The surface this nanobody covers is part helix and part strand, a patch of aromatic and aliphatic side chains with a few charged ones among them. It belongs to an antibiotic biosynthesis monooxygenase from Hyphomicrobiales. Every structure here, and every effect on binding, comes from computational prediction rather than measurement.

Target sequence: MTARRDGYAVIVTFAVEPAYREAFRHAILGNASASRTLEPGCSVFDVCESEDGSEVFLYEIYDSEAAFREHLATDHFRRFDALVAPWVVDKRVKTYHRLVKD

Starting nanobody: DVQLVESGGGVVQPGGSLRLSCVASGYAISLYSMGWYRQAPGKEREKVAHIMTDGTTFYADSAKGRFTISRDESKNTVYLQMNSLRPEDTAAYYCRADLNILLPSYWGQGTLVTVSS

The two are predicted to dock like this:
């Protein structure tokens, strides 16, 4: 019994400027919906937030790193990125190969 | 393989000026959103200034009117001109580059600014 790599996970945490937390919530939920709807290579895009909304956590699964790079090139991502980048105080991004059971 | 090297820090008296430089290699800075952050001892790292790929700038309230972020694409360099320095500006200053919000940031190693008499 072995495991294989099947999927490319992108984990992101954002610290968001207080004045823009509600706007960020709406924008990221729209981007998450567009990603799941318009990108066949995006299978998971979960958006979570801390109790006071100061931190936003993303769990994204793509078919491959190439599919993630395609996400970065989409119109909906590029517009989202340009809109929210000034509102982000800090971020952490980590990527993983998702393991699945054979 | 973006590398960022800061320079220009030092010791200055209150009211003085310093110009920090951040030289990037491996990528053209025109493709990146560039920022300056600082961290004083015992404090969290905070954004000081930021310049977007389209040239739009943003400043922390503590920096407005005193600090100016700029870039020179021919030298692949981002600057922070700091005027009217105060003791509370004492910190390690870091350059940061972001291609977008979903990719990891690139950070320099920092340059120390000390404002004291």

Residues are numbered sequentially along each chain, not by an antibody scheme. At the start, binder residues 100 to 104 in CDR3 lie against the target's helices and strands, while CDR2 and the framework meet the stretch from target A85 to V89. All mutations are in the binder, and each design is compared with the template, the best design so far.

What does A28G+I101V do? A28 in CDR1 has no stable contact, while I101 in CDR3 nestles among target F14, F77, F80, D81 and A85. Predicted binding is essentially unchanged, so the template stays. Valine keeps those neighbours and the backbone hydrogen bond to D81, and adds target V84, while G28 stays clear of the target.

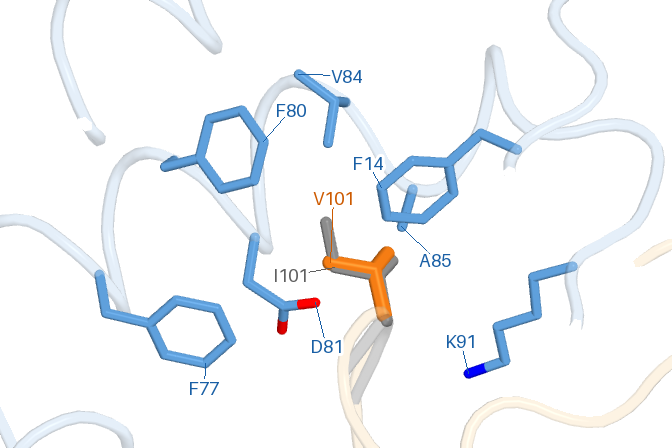
I101V among target F14, F77, F80, D81, V84, A85 and K91, with the old side chain gray, the new one orange and target residues blue. Only one of the repeated predictions is pictured each time, with dashes for its possible hydrogen bonds; the text follows the consensus of the predictions, so the two can differ.

How about S33A+R96V? S33 in CDR1 makes no lasting contact, and R96 in CDR3 forms a salt bridge with target D90. The design is a better predicted binder and becomes the template. Neither new residue holds on to the target, so the contacts don't explain the gain, and neither mutation can be credited alone. The bridge from R96 does appear dispensable.

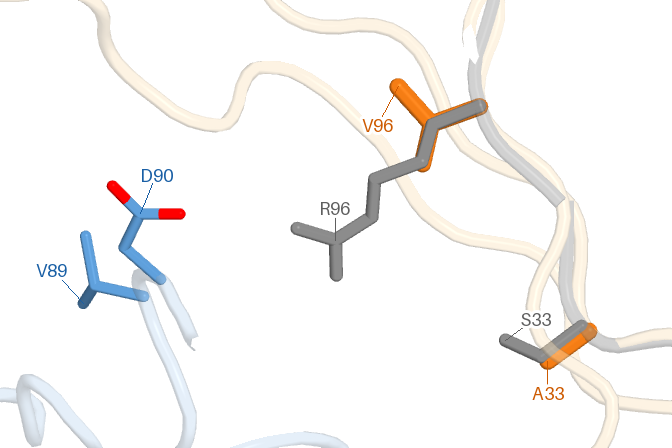
R96V and S33A with target V89 and D90.

What happens with I101V by itself, in the hydrophobic pocket around target F14, F77 and F80? It scores about level with the template and is not kept. Valine again reaches all three rings and picks up target V84, suggesting that a slightly smaller branched hydrocarbon serves equally well.

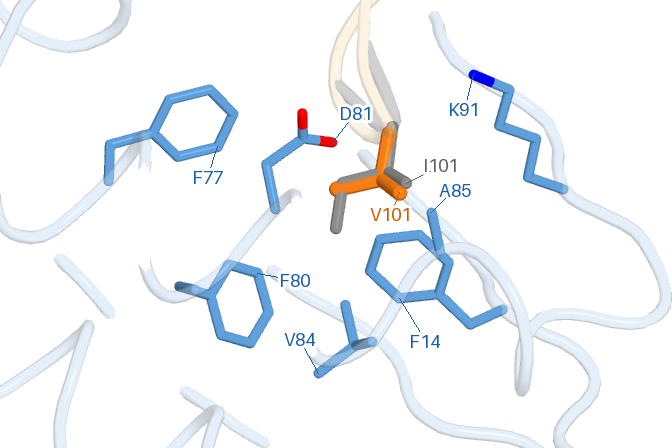
I101V with target F14, F77, F80, D81, V84, A85 and K91.

Next, how does S105D fare? S105 in CDR3 only grazes target K91. The mutation is predicted to impair binding severely. Aspartate does form a salt bridge with K91, but binder R45 now sits near the like-charged target R92, and binder L102 loses touch with target V12. The new pair may pull the nanobody into a less favorable position.

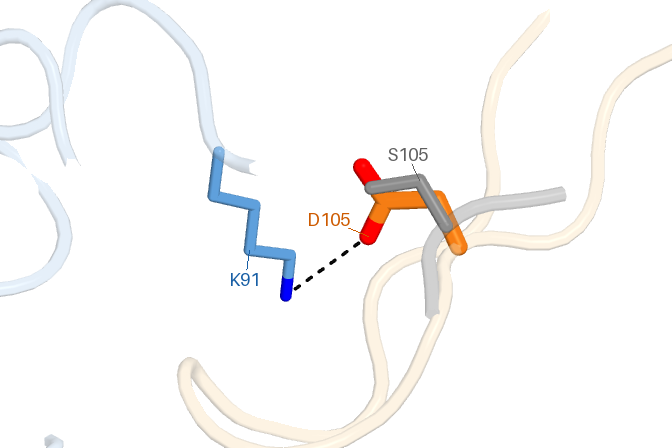
S105D beside target K91.

And N100G+S105D? N100 in CDR3 rests on target F77 and hydrogen-bonds through its backbone to K91, the lysine that S105 brushes. This design scores far below the template, and no reliable binding pose emerges. Glycine could loosen the loop, but S105D is already costly alone, so glycine's share is unclear.

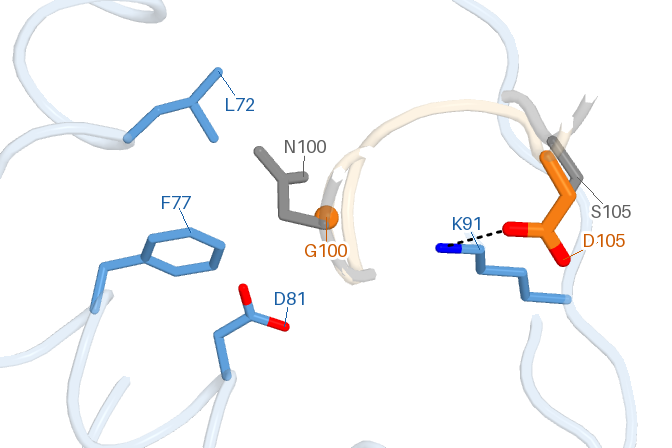
N100G and S105D with target L72, F77, D81 and K91.

What comes of I101Q+L102I? I101 occupies the aromatic pocket, and its CDR3 neighbour L102 lies against target V12, F68, L72 and F77. Predicted binding is sharply reduced, and the nanobody cannot be placed with confidence. A polar amide among phenylalanines is a plausible cause, though the altered branching at 102 could also matter.

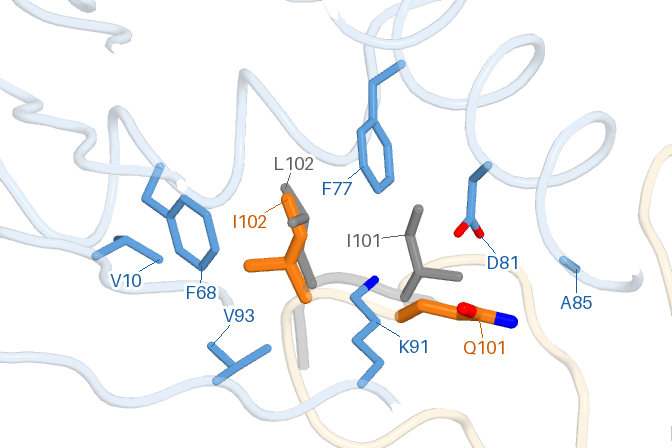
I101Q and L102I with target V10, F68, F77, D81, A85, K91 and V93.

Where does F58I+D98Q land? F58 in CDR2 leans on target P86, and D98 in CDR3 forms a salt bridge with target K91. The result is a poorer predicted binder. Isoleucine still meets P86 and glutamine hydrogen-bonds to K91, but binder M52 loses target A85. Trading a charge pair for a neutral bond may account for some of the drop.

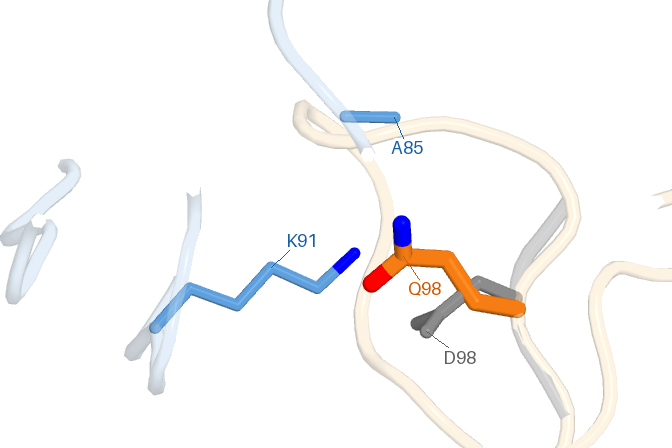
D98Q with target A85 and K91.

What about L102N, at the leucine that touches target V12, F68, L72 and F77? It is far inferior by the score. Asparagine keeps the last three and hydrogen-bonds to target E60 and H71, while binder R45 comes close to target R92. The new bonds probably fail to repay the cost of stripping water from an amide in such oily surroundings.

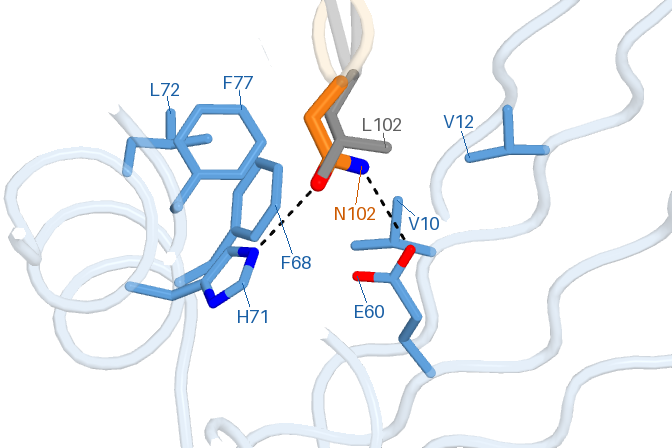
L102N with target V10, V12, E60, F68, H71, L72 and F77.

How does L102F+S105N compare? It replaces the same leucine, along with the serine at the fringe of target K91. The design scores below the template. Phenylalanine reaches further, adding target F14, F45, L58, E60, H71 and F80 while losing V12, and N105 hydrogen-bonds to K91. More contact need not mean a better fit: the ring may crowd the site, or the asparagine may be responsible.

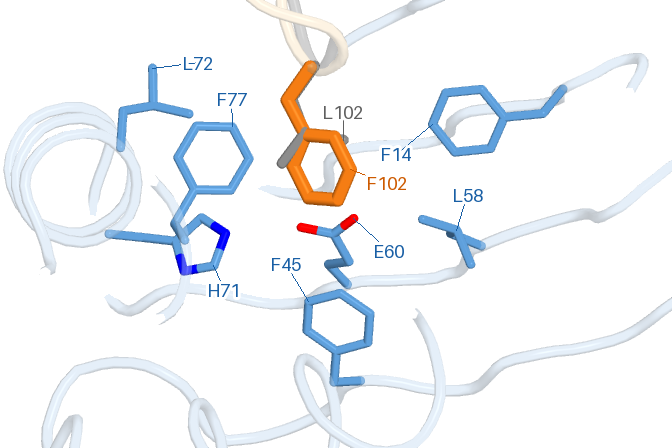
L102F with target F14, F45, L58, E60, H71, L72 and F77.

What is the effect of D98A, at the aspartate paired with target K91? Predicted binding is greatly reduced, with no dependable pose. This single mutation shows that the model relies on D98, most likely because its charge anchors CDR3 to the lysine. That fits the milder loss in the design with glutamine, which could still hydrogen-bond.

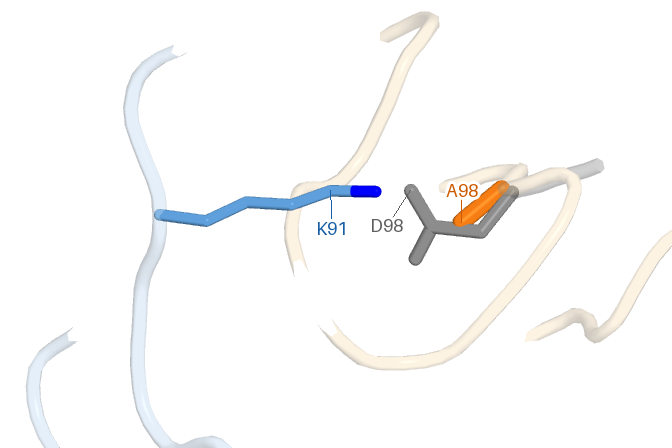
D98A and target K91, with the variant laid onto the earlier design's pose.

And if the change is D98A+L103I? Besides the D98 salt bridge, this involves L103 in CDR3, which contacts target F68 and L72 and makes a backbone hydrogen bond to K91. The design is a much poorer predicted binder, again without a settled pose. D98A does that alone, so little can be learned about isoleucine at 103.

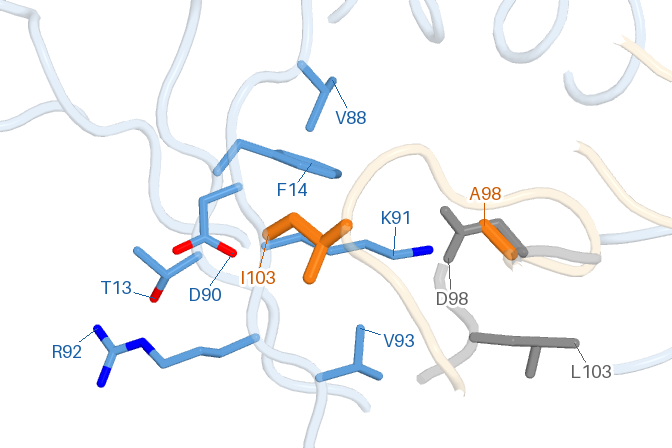
L103I and D98A, laid onto the earlier design's pose, with target T13, F14, V88, D90, K91, R92 and V93.

How does F58L+P104L turn out? F58 covers target P86, and P104 in CDR3 sits against target V93. The pair is predicted to impair binding heavily, leaving the pose uncertain. Proline's rigidity may help hold the loop in shape, although the loss of the ring at 58 cannot be ruled out.

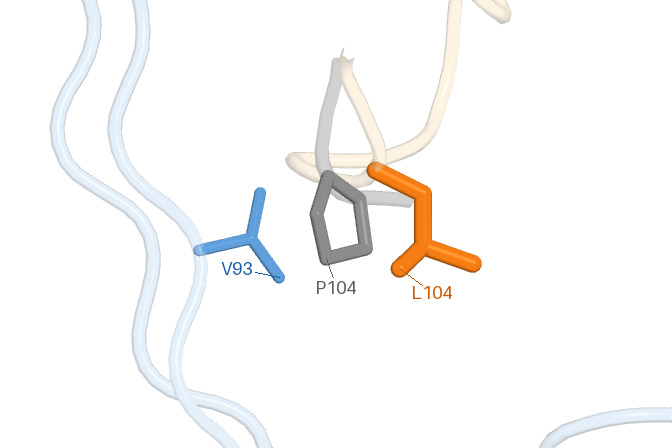
P104L and target V93, with the variant laid onto the earlier design's pose.

What does T53K bring? T53 is in CDR2 and has no regular partner on the target. Predicted binding is improved, and this design becomes the template. Lysine forms a salt bridge with D81 on a target helix. Its long, positive side chain apparently reaches an acid that threonine could not, with no existing contact given up.

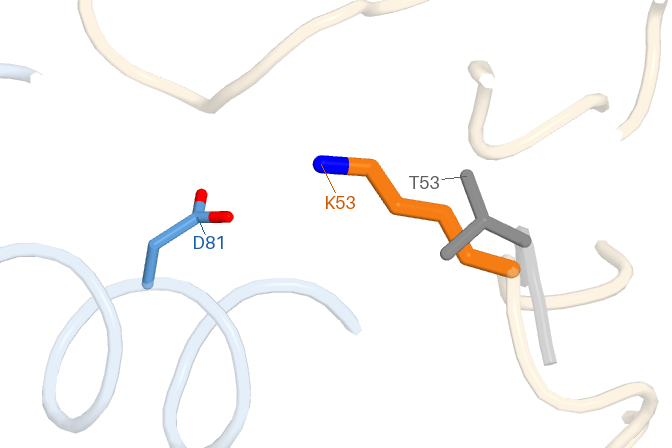
T53K beside target D81.

How does the interface respond to I101Y+L102W? I101 faces target F14, F77 and F80, and L102 faces F68, L72 and F77. The design is far inferior by the score and yields no trustworthy pose. Two bulky rings probably exceed the room available, even in a site lined with aromatics.

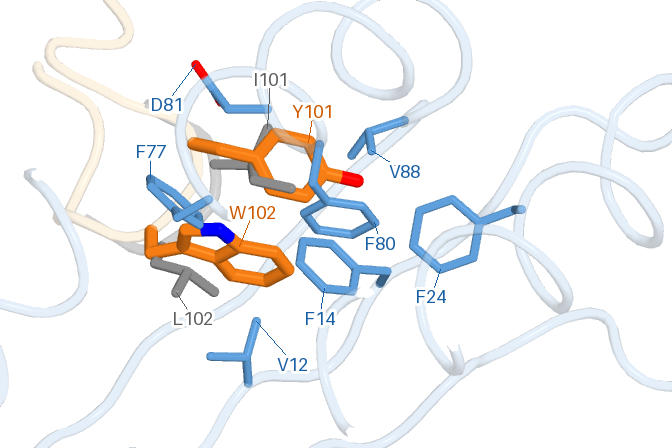
L102W and I101Y, laid onto the earlier design's pose, with target V12, F14, F24, F77, F80, D81 and V88.

What of N100S+L103F? N100 touches target F77, L103 touches target F68 and L72, and both backbones bond to K91. This one scores far below the template. Serine preserves the contacts at 100, but phenylalanine loses F68, and the bridge from binder K53 to target D81 disappears. The larger ring may shift the nanobody, though the two mutations cannot be separated.

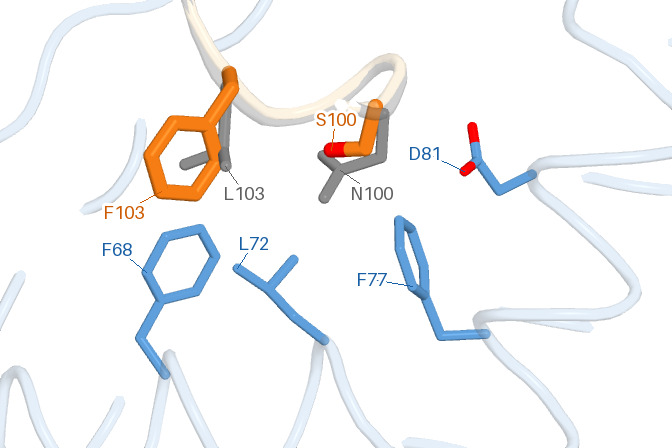
L103F and N100S with target F68, L72, F77 and D81.

What does S105T do at the serine that skims target K91? Predicted binding is about the same, and the template stands. Threonine hardly meets K91 either. Binder K47 gains a hydrogen bond to the backbone of target P86, while binder M52 loses target A85. A small, neutral hydroxyl side chain seems acceptable here.

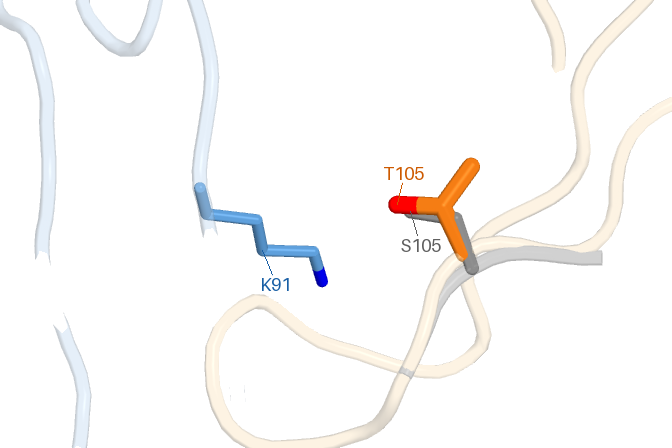
S105T beside target K91.

How does Y32L+M52S perform? Y32 in CDR1 has no persistent contact, and M52 in CDR2 presses on target A85 and P86. The design is far superior by the score and becomes the template. L32 stays off the target and S52 only brushes P86, but the framework engages more: binder Y37 now rests on target V89, and binder K47 hydrogen-bonds to the backbone of A85 and P86. Less bulk may let the framework settle closer, though neither mutation is tested alone.

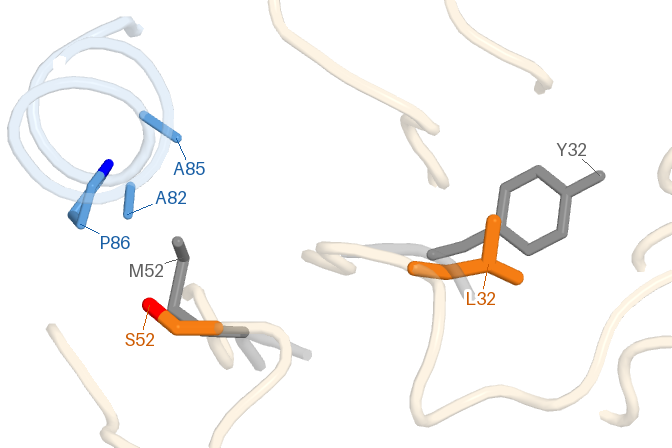
M52S and Y32L with target A82, A85 and P86.

What follows from H50I+K53Y? In CDR2, H50 lies against target A85 and P86, and K53 pairs with target D81. The mutations are predicted to impair binding markedly. Tyrosine hydrogen-bonds to D81 and touches A82, while isoleucine scarcely reaches P86. Binder K47 gains a salt bridge with target E17 but lets go of A85 and V89. Losing both the D81 charge pair and the close fit near A85 likely outweighs the additions.

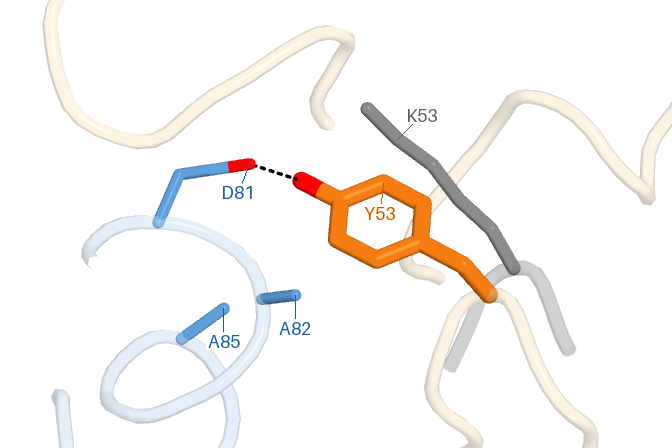
K53Y with target D81, A82 and A85.

And F58I+I101K? F58 lies on target P86, while I101 fills the aromatic pocket and bonds through its backbone to target D81 and K91. Predicted binding is drastically reduced, and no convincing pose is found. Burying a charge among phenylalanines is the likelier cause, since an earlier design with F58I kept its pose.

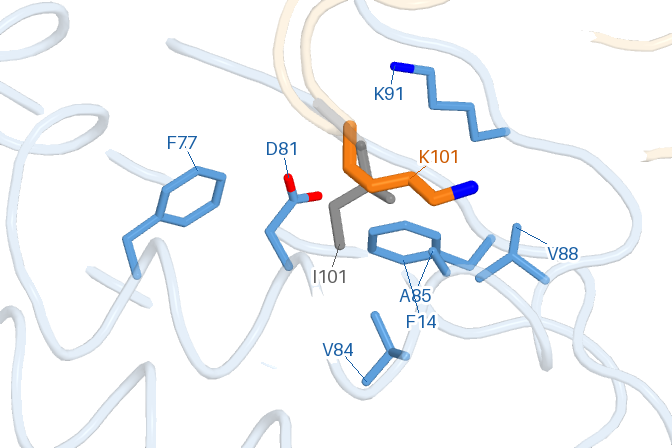
I101K with target F14, F77, D81, V84, A85, V88 and K91.

The best design overall carries Y32L+S33A+M52S+T53K+R96V. It is a far better predicted binder than the start, with a confidently modelled interface in which binder R45 now pairs with target D90.

Final nanobody: DVQLVESGGGVVQPGGSLRLSCVASGYAISLLAMGWYRQAPGKEREKVAHISKDGTTFYADSAKGRFTISRDESKNTVYLQMNSLRPEDTAAYYCVADLNILLPSYWGQGTLVTVSS

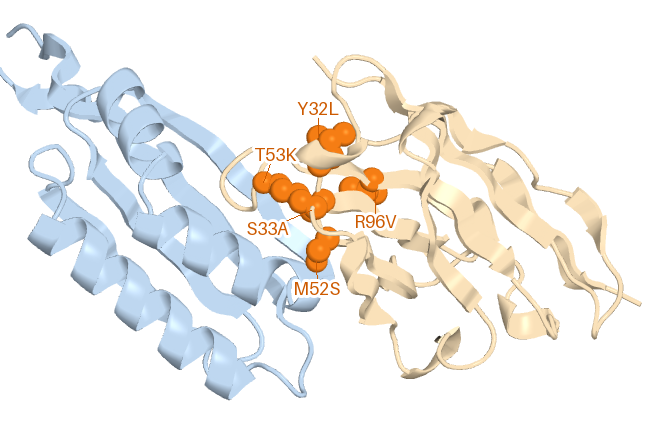
The final complex, with the target pale blue, the binder pale orange and side chains that differ from the start as orange spheres.

For this target, the predictions favor moderately sized aliphatic side chains at the tip of CDR3: isoleucine or valine at 101 for the pocket of target F14, F77 and F80, and leucines at 102 and 103 against target F68 and L72. Binder N100 and P104 flank them, and the loop's backbone bonds to target D81 and K91. Two charges suit the rim, an aspartate at 98 for target K91 and a lysine at 53 for target D81.

Along target A85 to V89, the favored arrangement keeps binder Y37, K47, H50 and F58, with a small residue at 52 accompanied by leucine at 32. Position 105 does best with serine or threonine. The predictions argue against polar, charged or bulky aromatic replacements at 101 and 102, against removing the acid at 98, and against adding one at 105, even though it forms a salt bridge.